# Fitting a minibinder to a phage minor tail protein

The site on this minor tail protein, from an unclassified Caudoviricetes phage, posed a mixed chemical problem. Its strands and loops placed hydrophobic side chains close to acidic and other polar groups. Covering hydrophobic surface is generally favorable, but stripping water from a polar group is costly unless a new partner replaces it.

Target sequence: MAKLVEAKRASYGLTVRQQIHQHLVEKLGAMQDRGKPVWAKVYPCDIDGIDNLNMPCVGIDYGDEERVPLMGGCTDYQVPLIFMFRFAPQIGVDEQSLFQYYLGLLQFTILNDPAMRTLAKSIEEVGNNHSIVGVSGVYPGGALVTKLNYRTRLNNPYEKA

Starting minibinder, 92 residues: GEEERRAIARTYDEGTRIVDRELARVDANPGILPKHKEYARQDAAYLNSLAARAAAEAPSQSLRDKRFWLWVFQQFFRKFLRLVAVVHREAQ

The binder met the target through its second and third helices. Each round applied one or more mutations to the incumbent, the best design up to that point. All structures and outcomes were computed by a predictive model, and none was confirmed by experiment.

## 1. D43N

The binder's Asp43, on helix 2, only grazed the target loop from His130 to Val133. When D43N was modeled, it appeared to leave binding unaffected.

Asn43 rested against target Ser131 and hydrogen-bonded to its backbone, while binder Val72 gained contact with target Val145. The new bond may only have repaid the cost of displacing water. The starting design remained the incumbent.

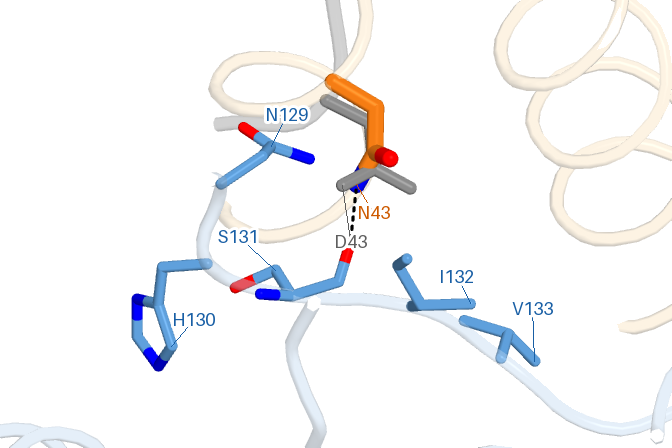
D43N beside target Asn129 to Val133, with the old side chain gray, the new one orange and target residues blue. Only one of the repeated predictions is pictured each time, with dashes for its possible hydrogen bonds; the text counts only contacts that most of the models share.

## 2. R64A

On helix 3, binder Arg64 lay against target Glu66. I'd call R64A neutral for predicted binding.

Ala64 still touched Glu66, suggesting that the long, charged side chain had added little. The mutation was not kept.

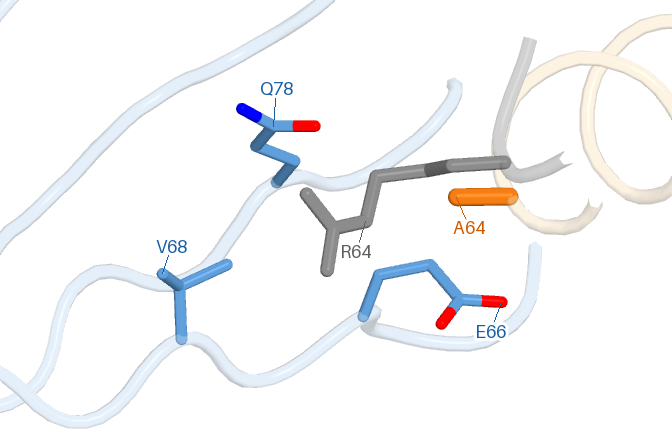
R64A with target Glu66, Val68 and Gln78.

## 3. Y39V+R67K+K79H+R82K

Binder Tyr39 hydrogen-bonded to target Glu95 and covered Ile132 and Val138, while binder Lys79 formed salt bridges to target Asp46 and Asp48. The binder's Arg67 skimmed target Glu66, and its Arg82 leaned on Asp48. The computed verdict on Y39V+R67K+K79H+R82K was a greatly impaired binder.

The variant could not be placed reliably on the target, so no new contacts could be read. Losing the tyrosine ring and trading lysine for mostly uncharged histidine were plausible causes, although neither was isolated. The set was discarded.

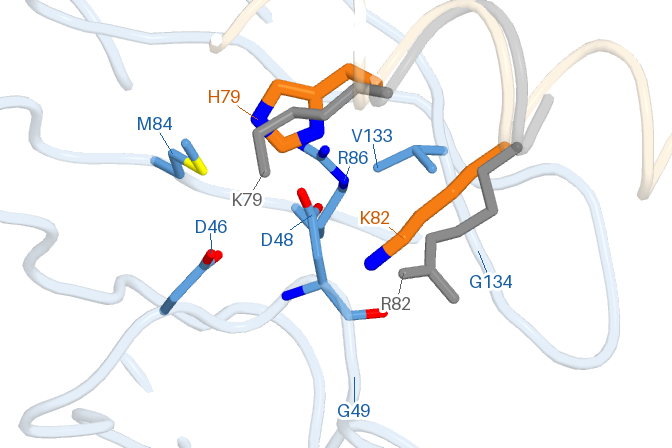
K79H and R82K near target Asp46, Asp48, Met84 and Val133.

## 4. Y46F

Binder Tyr46, on helix 2, rested on target Asn129. With its hydroxyl removed by Y46F, the binder was predicted to underperform the incumbent.

Phe46 retained the Asn129 contact, so the contacts did not explain the loss. The hydroxyl may have suited these polar surroundings. Tyr46 stayed.

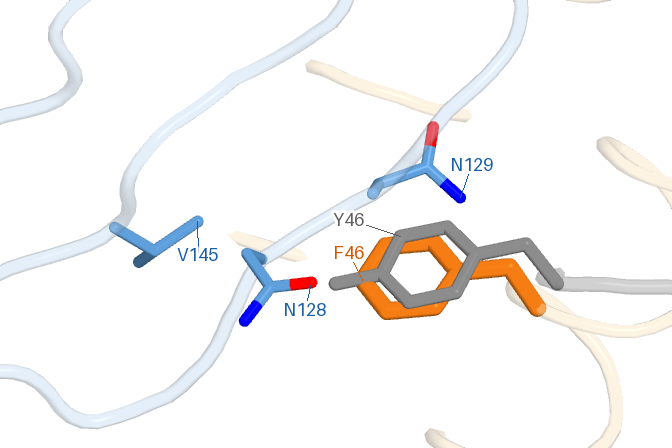
Y46F with target Asn128, Asn129 and Val145.

## 5. Q42R+D43N+R53K+R82Q

Three helix 2 residues made only glancing contact: Gln42 with target His130 and Ile132, Asp43 with the same loop, and Arg53 with target Val126. On helix 3, Arg82 touched target Asp48. Given Q42R+D43N+R53K+R82Q, the variant was expected to surpass the incumbent in binding.

Arg42 formed a salt bridge to target Glu95 and a hydrogen bond to His130, and Asn43 bonded to the target backbone at Ile132. Lys53 had no lasting contact and Gln82 only faint ones, while binder Val72, Leu83 and Val86 gained packing. Arginine's reach and charge offered a plausible explanation, especially as D43N alone had been neutral, but the credit belonged to the set. All four mutations were carried forward.

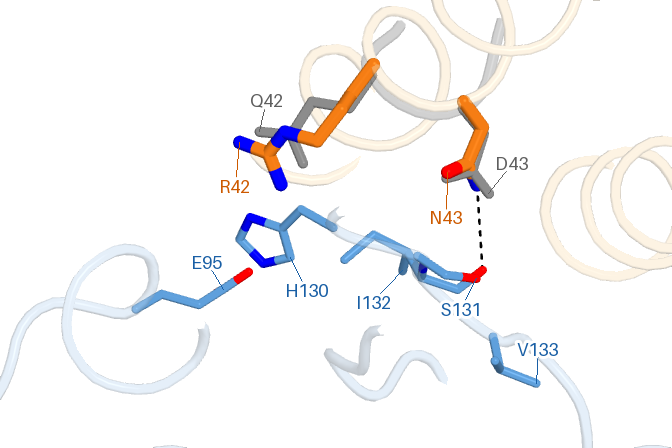
Q42R and D43N with target Glu95 and His130 to Val133.

## 6. K79R

Binder Lys79, on helix 3, paired with target Asp46 and Asp48 and touched Met84. In the model, K79R seemed to leave binding unchanged.

Arg79 kept both salt bridges and added one to target Asp61. It also approached the like charge of target Arg86, and binder Asn43 lost its backbone bond. Gains and costs may have canceled, and Lys79 was retained.

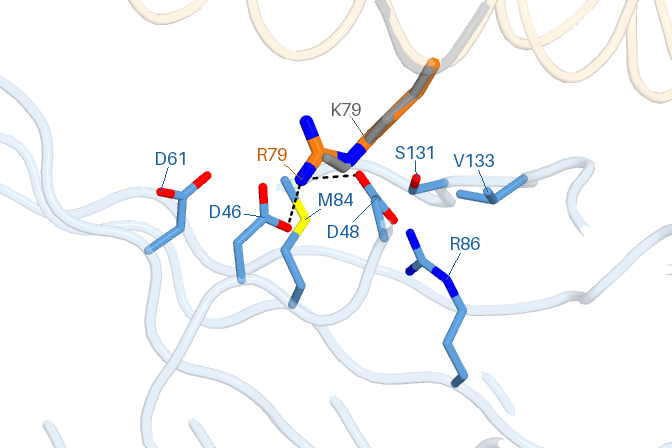
K79R among target Asp46, Asp48, Asp61 and Arg86.

## 7. E90D

Near the end of helix 3, binder Glu90 brushed target Gly137 and Val138. I'd call E90D a draw in predicted binding.

The shorter Asp90 made no persistent contact, and probably little had been there to lose. The incumbent stood.

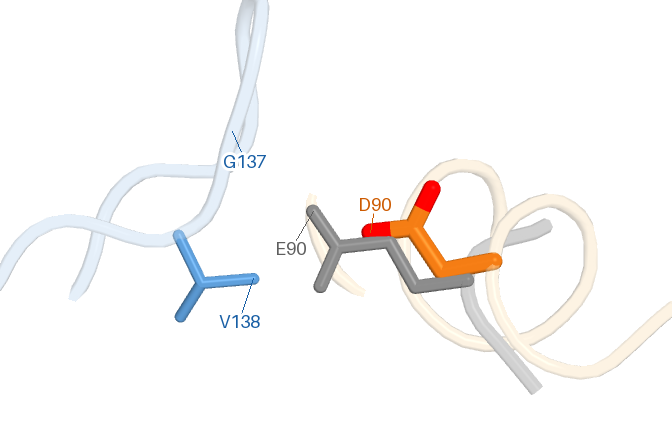
E90D with target Gly137 and Val138.

## 8. Y39Q+R42Y+D65H+E90D

Binder Tyr39 and Arg42 both engaged target Glu95 and the loop carrying His130 and Ile132. Binder Asp65 formed a salt bridge to target Lys147, while binder Glu90 sat at the fringe. For Y39Q+R42Y+D65H+E90D, the predicted verdict was a much weaker binder.

Gln39 kept only the Ile132 contact, Tyr42 bonded to the His130 backbone, and neither His65 nor Asp90 held a partner. A new salt bridge joined binder Arg64 to target Glu66. Abandoning Glu95 and Lys147 probably outweighed it, though the individual effects could not be separated. None of the mutations was kept.

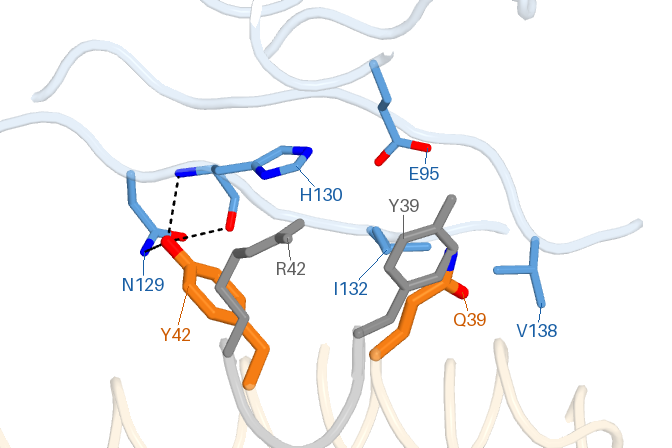
Y39Q and R42Y with target Glu95, His130, Ile132 and Val138.

## 9. Y46Q

Binder Tyr46 still lay against target Asn129. Assessed with Y46Q, the binder was predicted to underperform the incumbent by a wide margin.

Gln46 hydrogen-bonded to Asn129, but binder Phe76, Arg78 and Val86 lost their respective contacts with target Met84, Asp46 and Gly134. Together with Y46F, this suggested that the position favored a ring with a polar tip, and that a flexible amide was a poor substitute. Tyr46 remained.

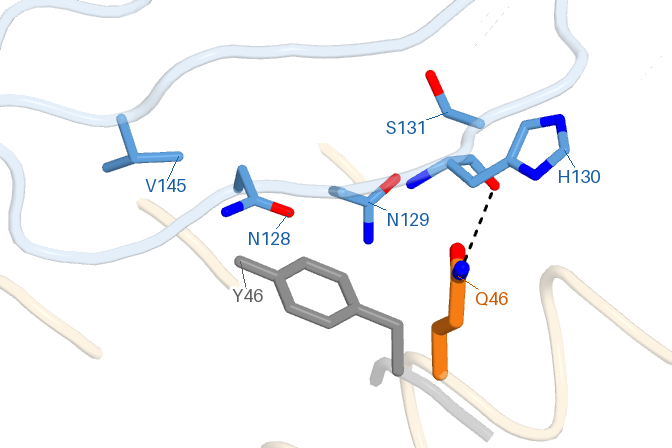
Y46Q with target Asn128 to Ser131 and Val145.

## 10. Q75K

Binder Gln75, midway along helix 3, touched Ile82 on a target strand. Given Q75K, the variant was expected to bind better than the incumbent.

Lys75 formed salt bridges to target Asp46 and Asp61 and lay against Met84, while binder Arg78 lost its own bridge to Asp46. Reaching Asp61 with a hydrogen-bond donor while covering nonpolar surface probably helped. Q75K entered the incumbent.

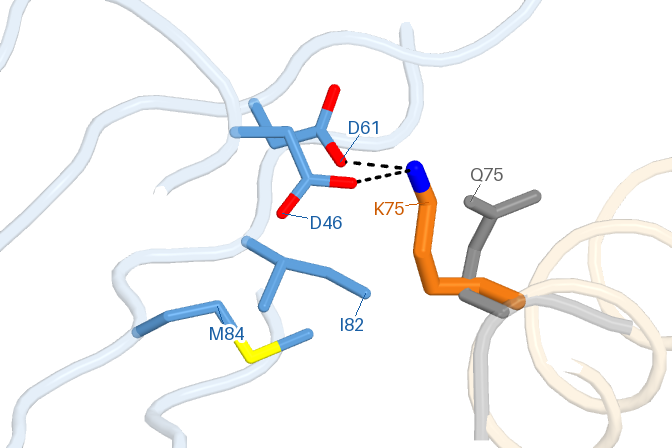
Q75K with target Asp46, Asp61, Ile82 and Met84.

## 11. K75Y

The binder's new Lys75 bridged target Asp46 and Asp61 and touched Met84. When K75Y was modeled, it appeared to enhance binding.

Tyr75 hydrogen-bonded to Asp61 and settled against both it and target Ile82. Binder Trp71 gained contact with target Asp64, although binder Phe76 and Lys79 lost some packing. Positive charge was apparently dispensable here, and a rigid ring bearing a donor may have matched the mixed surface better. Tyr75 was carried forward.

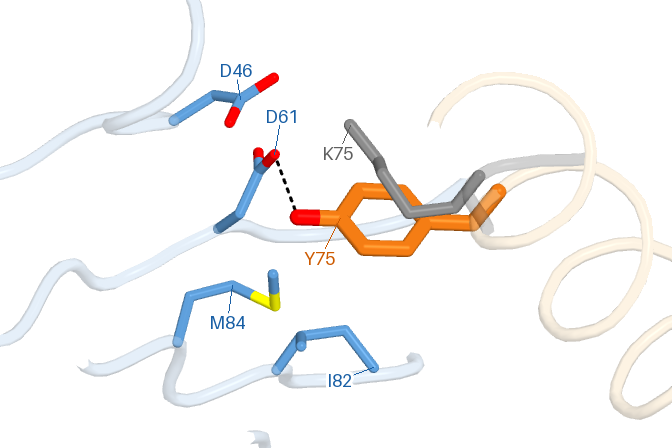
K75Y with target Asp46, Asp61, Ile82 and Met84.

## 12. K35E+R42Q+Y75K+K79R

Binder Lys35 now only grazed target Glu95, with which binder Arg42 formed a salt bridge. The binder's Tyr75 engaged target Asp61, and its Lys79 held Asp46 and Asp48. I'd call K35E+R42Q+Y75K+K79R a heavy loser for predicted binding.

Neither Glu35 nor Gln42 engaged Glu95. Lys75 bridged all three aspartates, while Arg79 bridged only Asp48 and sat near target Arg86. Undoing two previously adopted mutations plausibly contributed, but no single cause was isolated. The incumbent was unchanged.

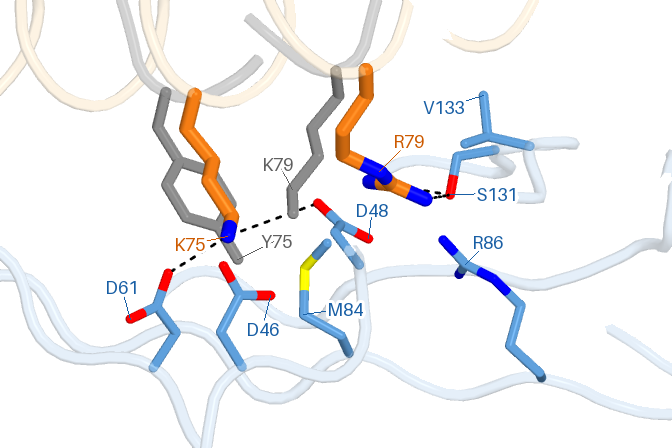
Y75K and K79R with target Asp46, Asp48, Asp61 and Arg86.

## 13. K35M+Y46N+K79G+R89N

Binder Lys35 skimmed target Glu95, and binder Tyr46 covered target Asn129. On helix 3, Lys79 bridged target Asp46 and Asp48, and Arg89 bonded to the target backbone at Val135. The computed verdict on K35M+Y46N+K79G+R89N was a severely impaired binder.

Met35 and Asn89 had no stable partners, Asn46 hydrogen-bonded to Asn129, and Gly79 could form no salt bridges. Binder Tyr75 also lost its bond to target Asp61. The missing ring and charge, along with glycine's tendency to destabilize helices, were all possible causes. The set was dropped.

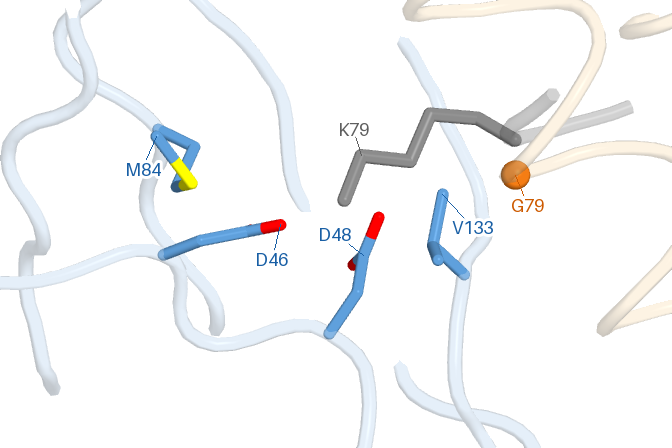
K79G with target Asp46, Asp48, Met84 and Val133.

## 14. F76Y

Binder Phe76, on helix 3, nestled against target Asn129, Ala143 and Val145. With F76Y, the binder was predicted to perform far below the incumbent.

Tyr76 gained a hydrogen bond to Asn129 and kept Val145, but lost Ala143. The hydroxyl probably fitted poorly in a snug, largely nonpolar space. Phe76 was retained.

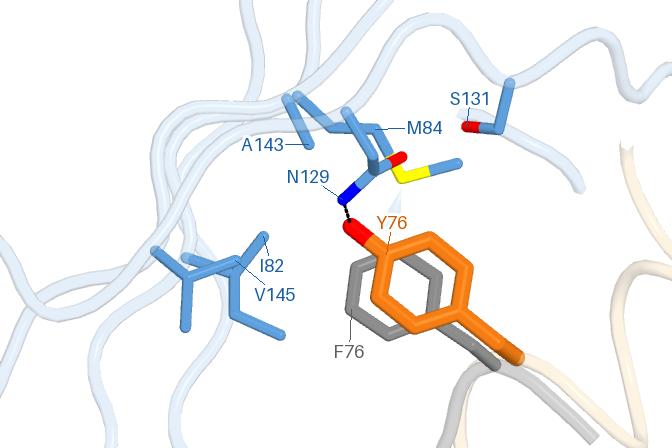
F76Y with target Met84, Asn129, Ala143 and Val145.

## 15. F68Y

Binder Phe68, earlier on helix 3, contacted target Pro80, Val126 and Lys147. Given F68Y, the variant was expected to fall short of the incumbent in binding.

Tyr68 preserved those contacts and bonded to the target backbone at Thr146. Among other shifts, binder Trp71 lost contact with target Asp64. Accommodating the hydroxyl may have cost more than its bond returned. Phe68 stayed.

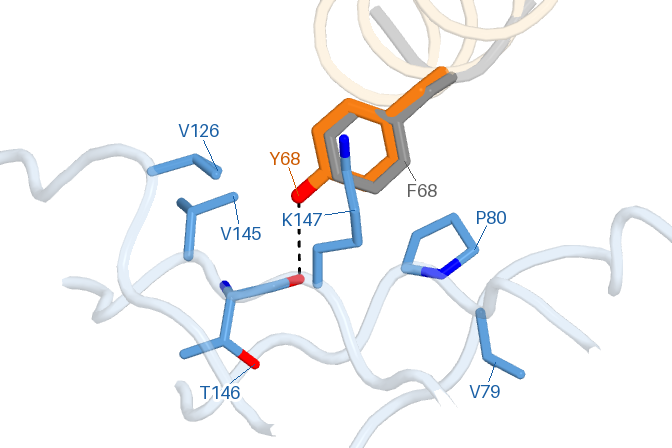
F68Y with target Pro80, Val126, Thr146 and Lys147.

## 16. Y75W

Binder Tyr75 hydrogen-bonded to target Asp61 and lay against Ile82. As modeled, Y75W appeared to leave binding about the same.

Trp75 also bonded to Asp61 and touched target Ile82 and Met84, while binder Trp71 lost its contact with target Asp64. Either ring seemed able to supply both a donor and a broad surface. The incumbent kept Tyr75.

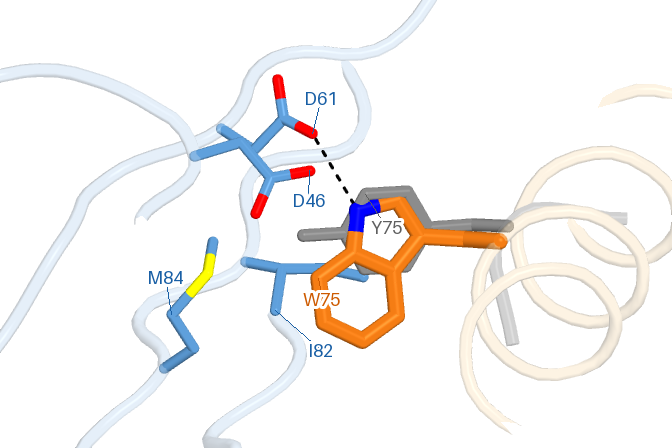
Y75W with target Asp46, Asp61, Ile82 and Met84.

## 17. E90L

Binder Glu90 made only faint contact with target Gly137 and Val138. I'd call E90L neutral for modeled binding.

Leu90 merely brushed Val138, and packing elsewhere showed both gains and losses. As with E90D, the position seemed too peripheral to matter. Glu90 remained.

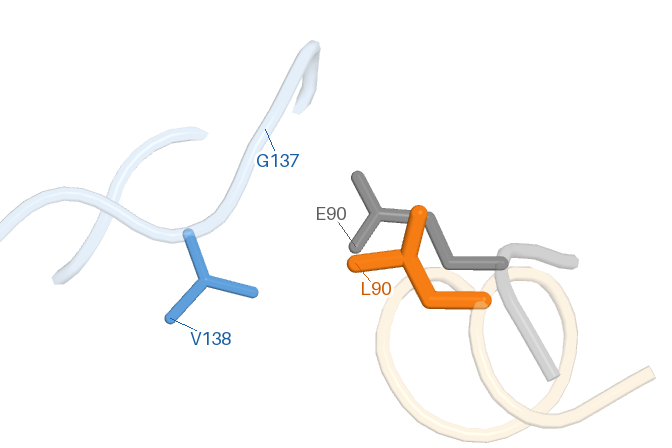
E90L with target Gly137 and Val138.

## 18. L83F

Binder Leu83, on helix 3, leaned on Val138 in the target loop. Assessed with L83F, the binder was predicted to perform like the incumbent.

Phe83 only grazed target Gly134. Binder Val86 lost contact with target Gly137, while binder Asn43 bonded to the target backbone at Ile132. These changes may have offset one another, and Leu83 was kept.

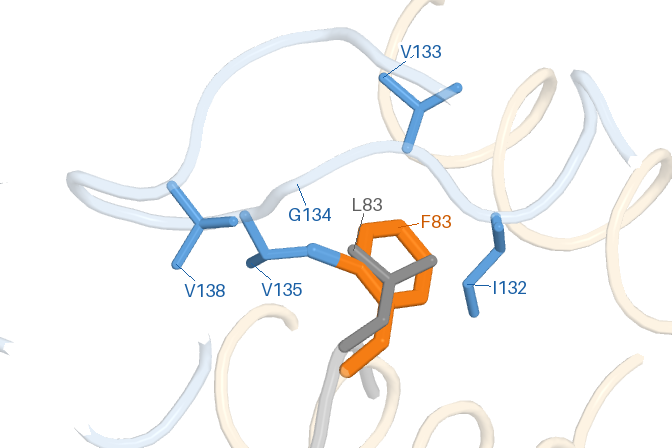
L83F with target Ile132 to Val135 and Val138.

## What the target wanted

The best design was the incumbent from round 11, which carried Q42R+D43N+R53K+Q75Y+R82Q relative to the start. It was predicted to bind far better than the starting design, and its interface was modeled with confidence.

Final sequence: GEEERRAIARTYDEGTRIVDRELARVDANPGILPKHKEYARRNAAYLNSLAAKAAAEAPSQSLRDKRFWLWVFQYFFRKFLQLVAVVHREAQ

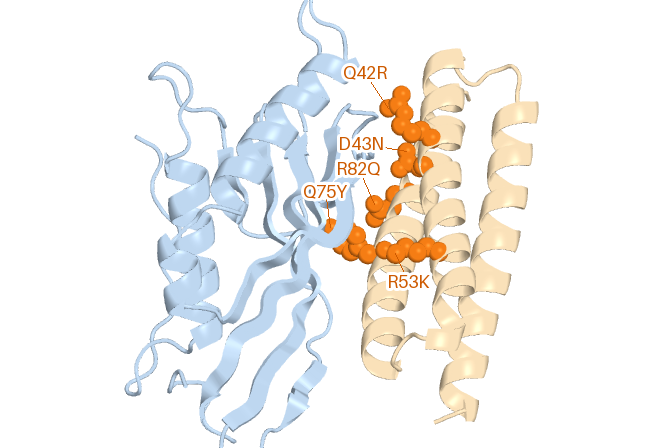
The whole final complex, with the target pale blue, the binder pale orange and the side chains that differ from the start as orange spheres.

The predictions favored a hydrophobic face on helix 3, with binder Phe68, Trp69, Trp71, Val72 and Phe76 covering the target strands around Pro80, Ile82, Val126 and Val145. Of these, only positions 68 and 76 were varied, and both preferred phenylalanine to tyrosine. Rings bearing a polar group did best at binder position 46, where tyrosine met target Asn129, and position 75, where tyrosine or tryptophan donated a hydrogen bond to target Asp61.

Around that core, the favored design gave the target's charges partners: binder Tyr39 and Arg42 for Glu95, binder Asp65 for Lys147, and binder Lys79 for Asp46 and Asp48. Arginine served about equally at position 79. The case for these pairings was less direct, because they were removed only in combination. Binder positions 43, 64, 83 and 90 tolerated the single mutations tried.

The predictions argued against adding hydroxyls to the core phenylalanines, removing the ring or hydroxyl of binder Tyr46, and leaving the target's charged groups unpartnered. They also argued against judging a mutation by a new hydrogen bond alone, since Y46Q, F76Y and F68Y each gained one and still weakened predicted binding.